Substitutions in a minibinder against NADH-quinone oxidoreductase subunit E

The target was bacterial NADH-quinone oxidoreductase subunit E.

Target sequence: MLKNQTILPQASEMSTDPRLSKRLERMSENSAKLLHQFVSPAGIDEIDHWIAKYPPDEKQSAVLRALMVVQEENGYLTPETMDAVADYLDMPPIAVYEVSTFYNMYEHKPIGRHLINVCTNISCKLRGSSEVVNHLQKRLDVKLGETTSDGKYTLRSVECLGACVNAPMMQVDKDYHENLTPEKIDQVLEQYQ

Starting binder sequence: MTREEILEKMDRAVNAFVYRKKISEEEFQSLFKELLKLAGGDEELRWMAKEHFDYGIEKIERQ

Modelled complex:
């Protein structure tokens, strides 16, 4: 691969002047630090932690973790931040875009402070998830995919396997709320700021 | 096995199947059957396993 680290120009191919060598090293470090413009040092450490779990030729295995760190720190993903991840992991940007658009946990536009995911697979629908969606849309004055005017909630639907026994259910951020009734939904919505 | 180790195995399985092409679809299915068993009742892990599996299948079907 043209981007293999062992193929990159080496400092030893340059002048023996120590000042020039240090300048070239700083330039390389700055160009390799594009991700640092969007991610804190702690976030970089977390991404590096995941990269270290894989063999050197499998950096791409860390792409989902890197994207999550970026999203957690920035709220959502942009082409700029995804390009920075691609550069950091030595991946084609299109490969990063494909991952980020396929997986449902990634956001590509500003969302509310809290994300509501209602399970609407066939099993959940048979147990009343449509009524949950209707209640939420009316209570929050939004449609699926929309964010409340006060910026508090974004409402979405997803397929959710393995939780249908306790349907109807929804997820708010990482919290699961099961056996939903209109009264319980209202109580849940009051728990978040 | 820790939650972190299970997630690592999911990441590696997708890389091996989709990008490196080192394992067959049958092997990929077998790995995710075991990963779902390891996830047990952990809803986040089960959701991640489903997402990884679906991604791998989608990428191969489009090739």

All structures and binding outcomes described here came from computation, and none was measured.

The first variant, E8F+D11Y, was predicted to diminish binding sharply. Both positions lay in the binder's first helix. E8 had rested against the target's K53 and Y54, while D11 had hydrogen-bonded to Y54, touched S61 and formed a salt bridge with R65. With aromatic rings in their place, the binder could not be docked reliably, so there were no new contacts to interpret. Lost charge and added bulk were both plausible causes, and neither substitution could be blamed individually. The starting design remained the incumbent, meaning the best design so far.

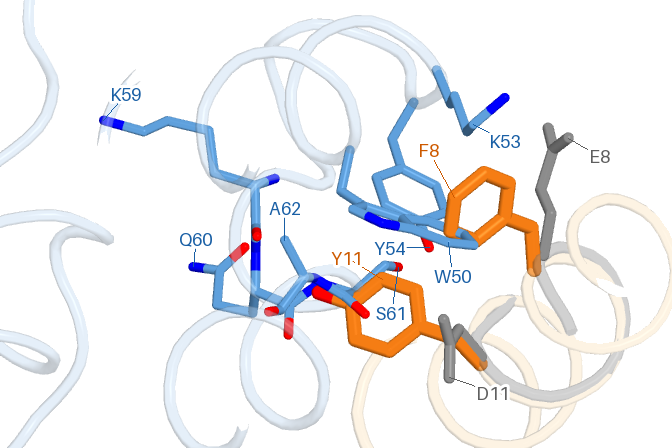
E8F+D11Y laid onto the earlier design's pose near target K53, Y54 and S61, with old side chains in gray, new ones in orange and target residues in blue. Dashes in these pictures mark polar contacts in a single prediction; the text follows the consensus of the predictions, so the two can differ.

With H52F, in the binder's third helix, predicted binding was reduced. The histidine had sat against the target's L64 and Y103, neighbors that might seem to suit phenylalanine, yet the variant gave no trustworthy pose. Phenylalanine is somewhat larger and lacks the ring nitrogens that let histidine form hydrogen bonds, so the site may have needed a compact, polar ring. H52 stayed.

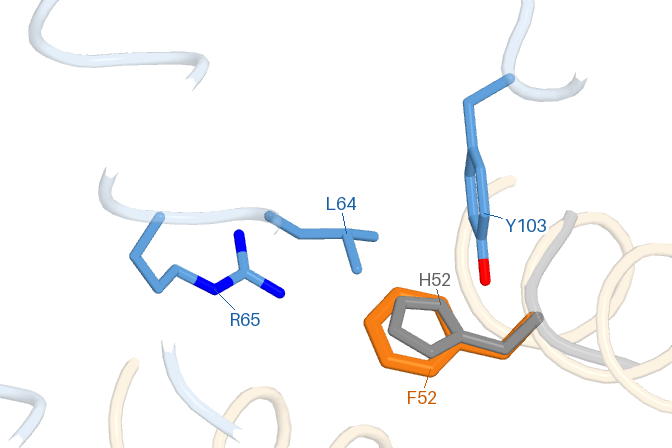
H52F laid onto the earlier design's pose, beside target L64, R65 and Y103.

D11Q on its own greatly reduced predicted binding. The aspartate's contacts with the target's Y54, S61 and R65 again gave way to an uncertain placement of the binder. Glutamine can still form hydrogen bonds, but it is longer and neutral. Since both variants that replaced D11 had fared badly, a short, negatively charged side chain appeared to suit this spot, and the aspartate was retained.

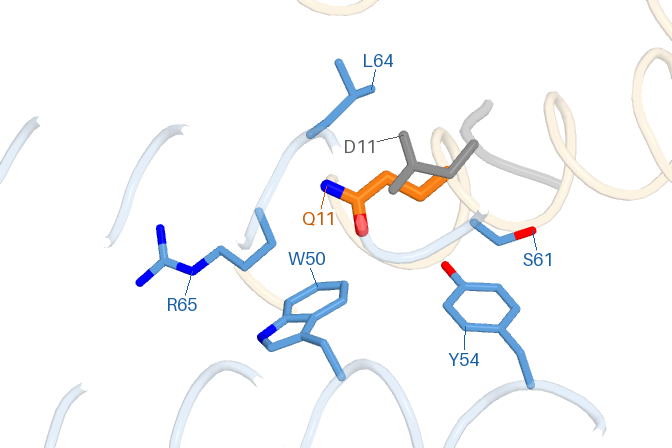
D11Q with target W50, Y54, S61, L64 and R65.

E43S, in the third helix, was predicted to boost binding. Serine lay against the target's Y176 just as glutamate had, and the binder's R46 now touched target G162 and hydrogen-bonded to its backbone. The target's E178 was close to position 43, so a small neutral residue may have eased charge repulsion and let this part of the helix settle. Farther away, binder E4 came near the like-charged target E46, a possible drawback that did not cancel the gain. The variant became the incumbent.

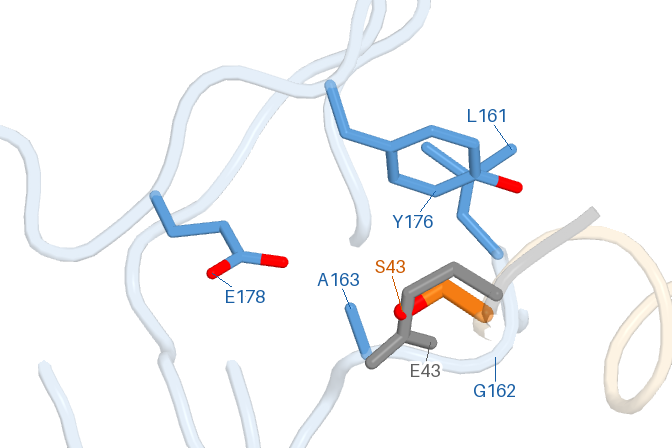
E43S with target G162, Y176 and E178.

For E51M+Y55F, both in the third helix, predicted binding was heavily reduced. Binder E51 had touched the target's Y103, N104 and M105, hydrogen-bonding to the backbone and side chain of N104. Methionine lay against F102, Y103 and N104 but made no such bonds. F55 kept the tyrosine's contacts with target F102 and Y103 and added V99. Elsewhere, binder R46 lost its bond to the G162 backbone and binder D11 no longer packed against Y54. The missing polar link to N104 was a likely cause, although this pair alone could not establish it. The incumbent was kept.

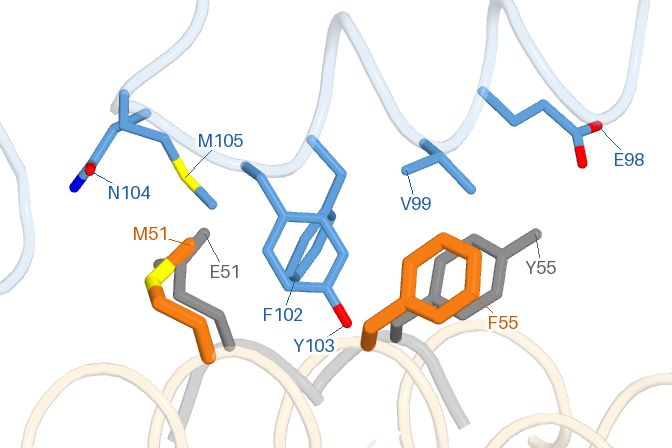
E51M+Y55F with target V99, F102, Y103 and N104.

The single substitution E51N was predicted to diminish binding by a wide margin. Of the glutamate's partners on the target, asparagine reached only Y103, leaving N104 and M105 behind. The binder's H52 also lost a hydrogen bond to target Y103, and its R46 no longer rested on G162. Asparagine is one methylene shorter than glutamate, which suggested that a polar group was of little use here unless it could reach N104. This substitution was dropped.

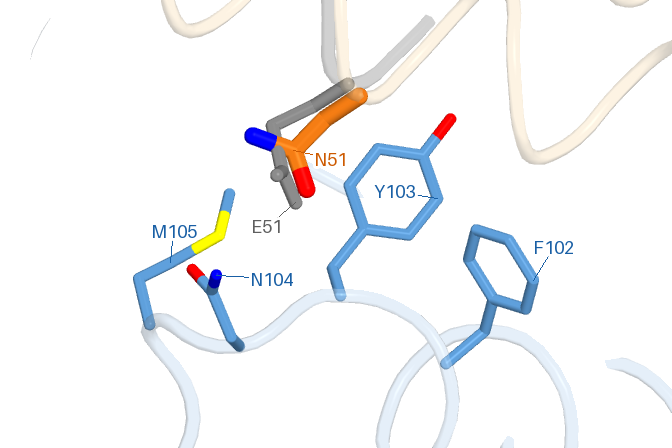
E51N with target Y103, N104 and M105.

With E51Q+Y55F, predicted binding was improved. Glutamine lay against the target's Y103 and N104 and preserved the hydrogen bond to the N104 backbone, while F55 covered V99, F102 and Y103. The gain came even though binder E4 lost a hydrogen bond to target H49 and binder L7 lost touch with R65; E4 also moved away from target E46.

This variant differed from E51M+Y55F only at position 51, so glutamine was clearly favored over methionine. Taken with E51N, the position seemed to need both length and a hydrogen-bonding tip, but not a negative charge. Whether Q51, F55 or the combination produced the gain over the incumbent was unresolved, and both were carried forward.

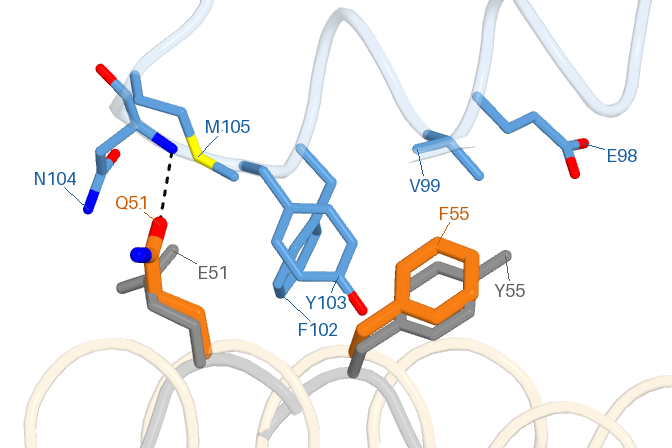
E51Q+Y55F with target V99, F102, Y103 and N104.

Predicted binding was strongly reduced by D54Y, in the binder's third helix. Tyrosine touched the target's F102, as aspartate had, without finding another partner. Meanwhile, binder Q51 lost its packing and backbone hydrogen bond with N104. Binder E4 regained its bond to H49, which evidently did not compensate. The large ring may have disturbed the neighboring helical turn, pulling Q51 off the target loop. The incumbent stood.

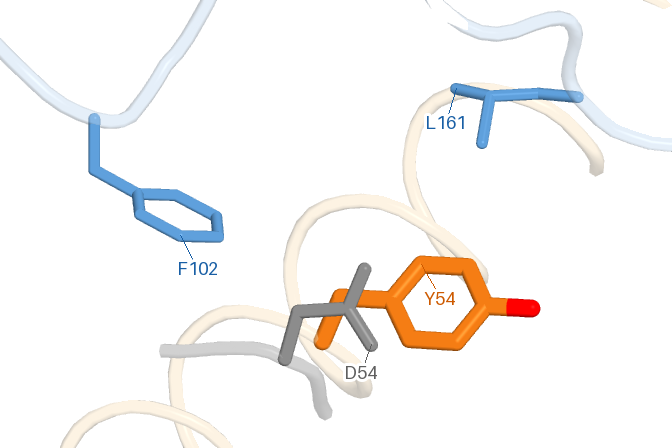
D54Y with target F102 and L161.

The more conservative D54E was also predicted to diminish binding, though less severely. Glutamate kept both the charge and the contact with target F102, so the contacts offered no explanation. The two results at this position were consistent with a preference for a short side chain, and D54 was kept.

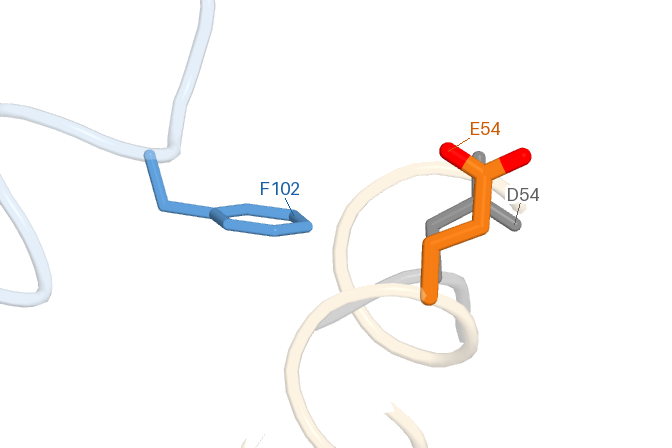
D54E next to target F102.

One turn along the binder helix, E58Y improved predicted binding. The glutamate had touched only the target's F102. Tyrosine kept that contact, lay against target E98 and hydrogen-bonded to it, and the binder's F55 and K59 now packed against E98 too. Tyrosine plausibly suited this mixed surface by offering a ring to the phenylalanine and a hydroxyl to the carboxylate, while removing a negative charge near E98. This variant took over as the incumbent.

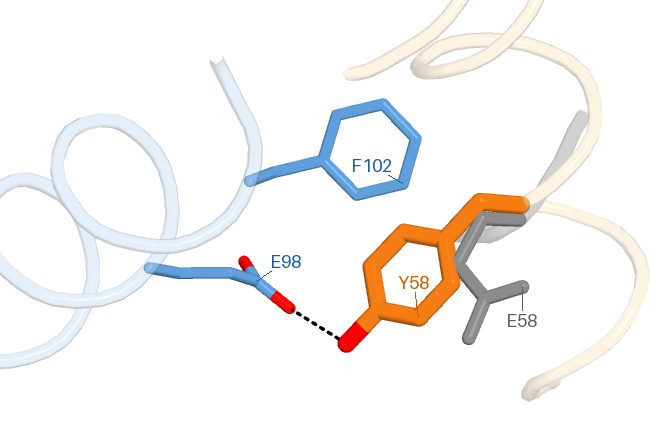
E58Y with target E98 and F102.

A16Q, in the binder's first helix, left predicted binding essentially unchanged. Alanine had made no consistent contact, whereas glutamine formed a hydrogen bond to the target's E58. An exposed bond at the rim often gains little, because both partners give up bonds to water, and that may have applied here. The substitution was not adopted.

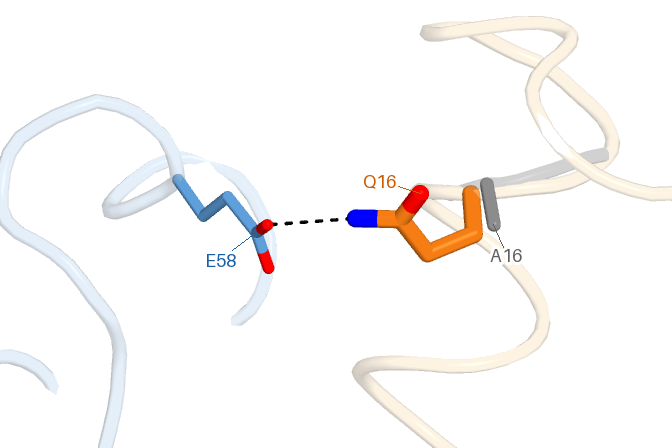
A16Q and the target's E58.

W47L+M48K, in the third helix, was predicted to diminish binding substantially. Binder W47 had spanned the target's N104, M105, L161 and Q171 and hydrogen-bonded to the backbone of C160. Leucine, smaller and without the indole NH, touched only C160 and L161. Binder M48 had packed against Y103 and M105, while lysine merely grazed M105.

The losses spread along the helix, as binder S43 parted from target Y176 and E178 and binder R46 lost its bond to the G162 backbone. New contacts from binder N15 to target Q60 and from binder Y19 to target M91 hinted at a shifted pose. This patch seemed to depend on large, mostly nonpolar side chains, but the damage could not be divided between the two substitutions. Neither was kept.

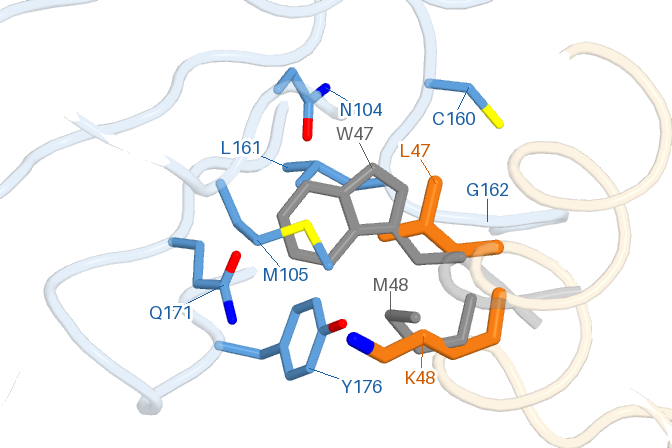
W47L+M48K with target N104, M105, C160, L161 and Q171.

Near the start of the binder's first helix, E4Y reduced predicted binding considerably. Glutamate had rested against the target's W50 and K53 and formed a salt bridge with the lysine. Tyrosine retained only W50, and the distant binder R46 lost its hold on target G162. Pairing with K53 apparently mattered more than placing a ring beside W50, so E4 stayed.

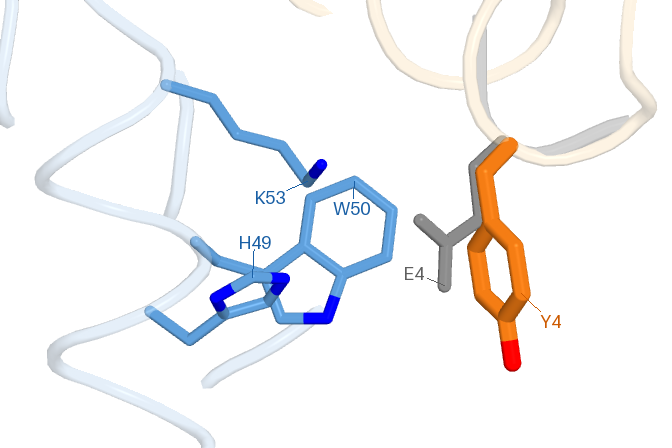
E4Y with target H49, W50 and K53.

With R20A+E44D, predicted binding was about the same. R20, in the binder's first helix, had formed a salt bridge with target D57 and a hydrogen bond to its backbone, and alanine made no lasting contact. In the third helix, D44 rested on target Y176, which E44 had only brushed. Either the D57 pairing contributed little or the two changes offset each other. The incumbent was not replaced.

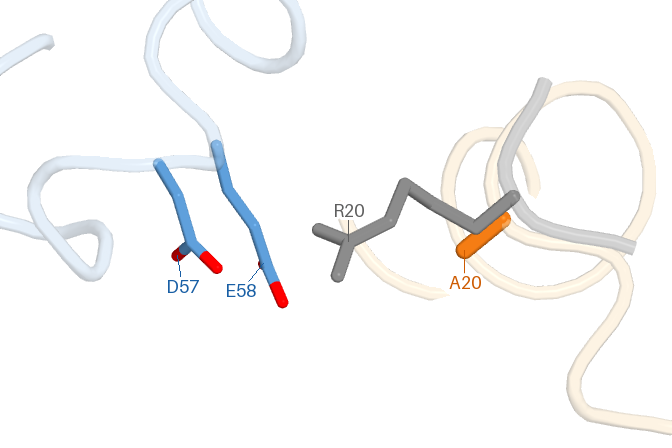
The R20A substitution with target D57 and E58.

R12L, in the first helix, likewise left predicted binding largely unchanged. Arginine had lain against the target's Y54 and P55 and formed a salt bridge with the target's E58. Leucine kept only Y54, while binder N15 picked up a hydrogen bond to that glutamate. The salt bridge thus looked dispensable, perhaps because N15 partly stood in for it. R12 was retained.

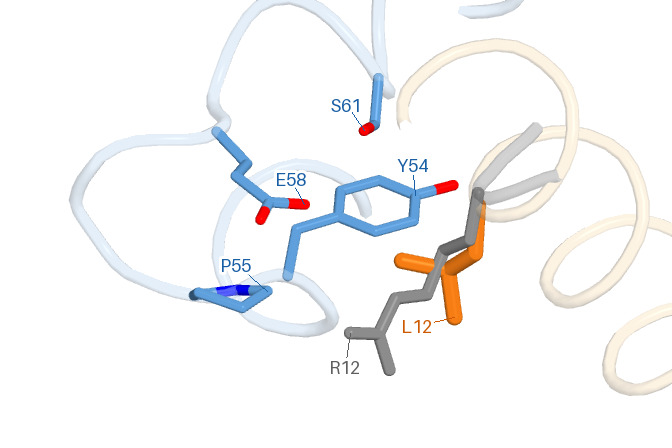
R12L with target Y54, P55 and E58.

The best design overall carried E43S+E51Q+Y55F+E58Y. Its predicted binding was greatly improved over the start, and its interface was modelled with confidence.

Final binder sequence: MTREEILEKMDRAVNAFVYRKKISEEEFQSLFKELLKLAGGDSELRWMAKQHFDFGIYKIERQ

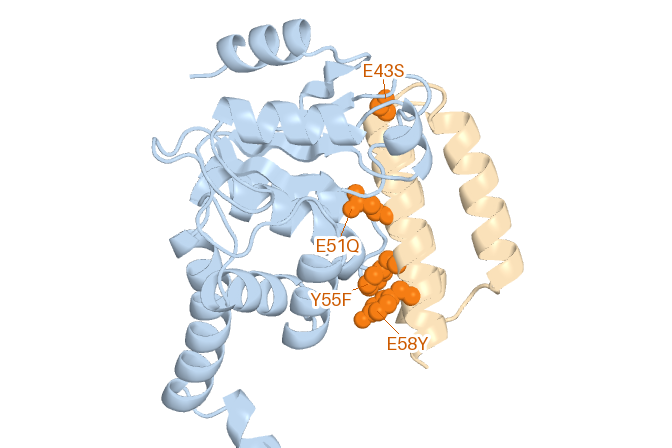
The final complex, with the target in pale blue, the binder in pale orange and the side chains that differ from the start as orange spheres.

On the binder's first helix, the predictions favored acidic residues: E4 to pair with target K53, and a short aspartate at position 11 beside target Y54 and S61. The rim facing the target's D57 and E58 was more forgiving, and adding or removing polar contacts there made little difference in the variants tried.

On the third helix, they favored a small polar residue at position 43 near target Y176 and E178, with R46 reaching the G162 backbone and the bulky W47 and M48 covering the patch around M105 and L161. Position 51 called for a side chain long and polar enough to hydrogen-bond to target N104, position 52 for histidine against L64 and Y103, and position 54 for the short aspartate. The aromatic F55 and Y58 covered the surface around target F102, with the Y58 hydroxyl and K59 engaging E98.

The predictions argued against aromatic replacements at binder positions 4, 52 and 54, against giving up D11, against asparagine or methionine at 51, and against swapping W47 and M48 together for leucine and lysine. The one newly introduced ring that helped on its own, Y58, had both a nonpolar surface to lie on and a partner for its hydroxyl.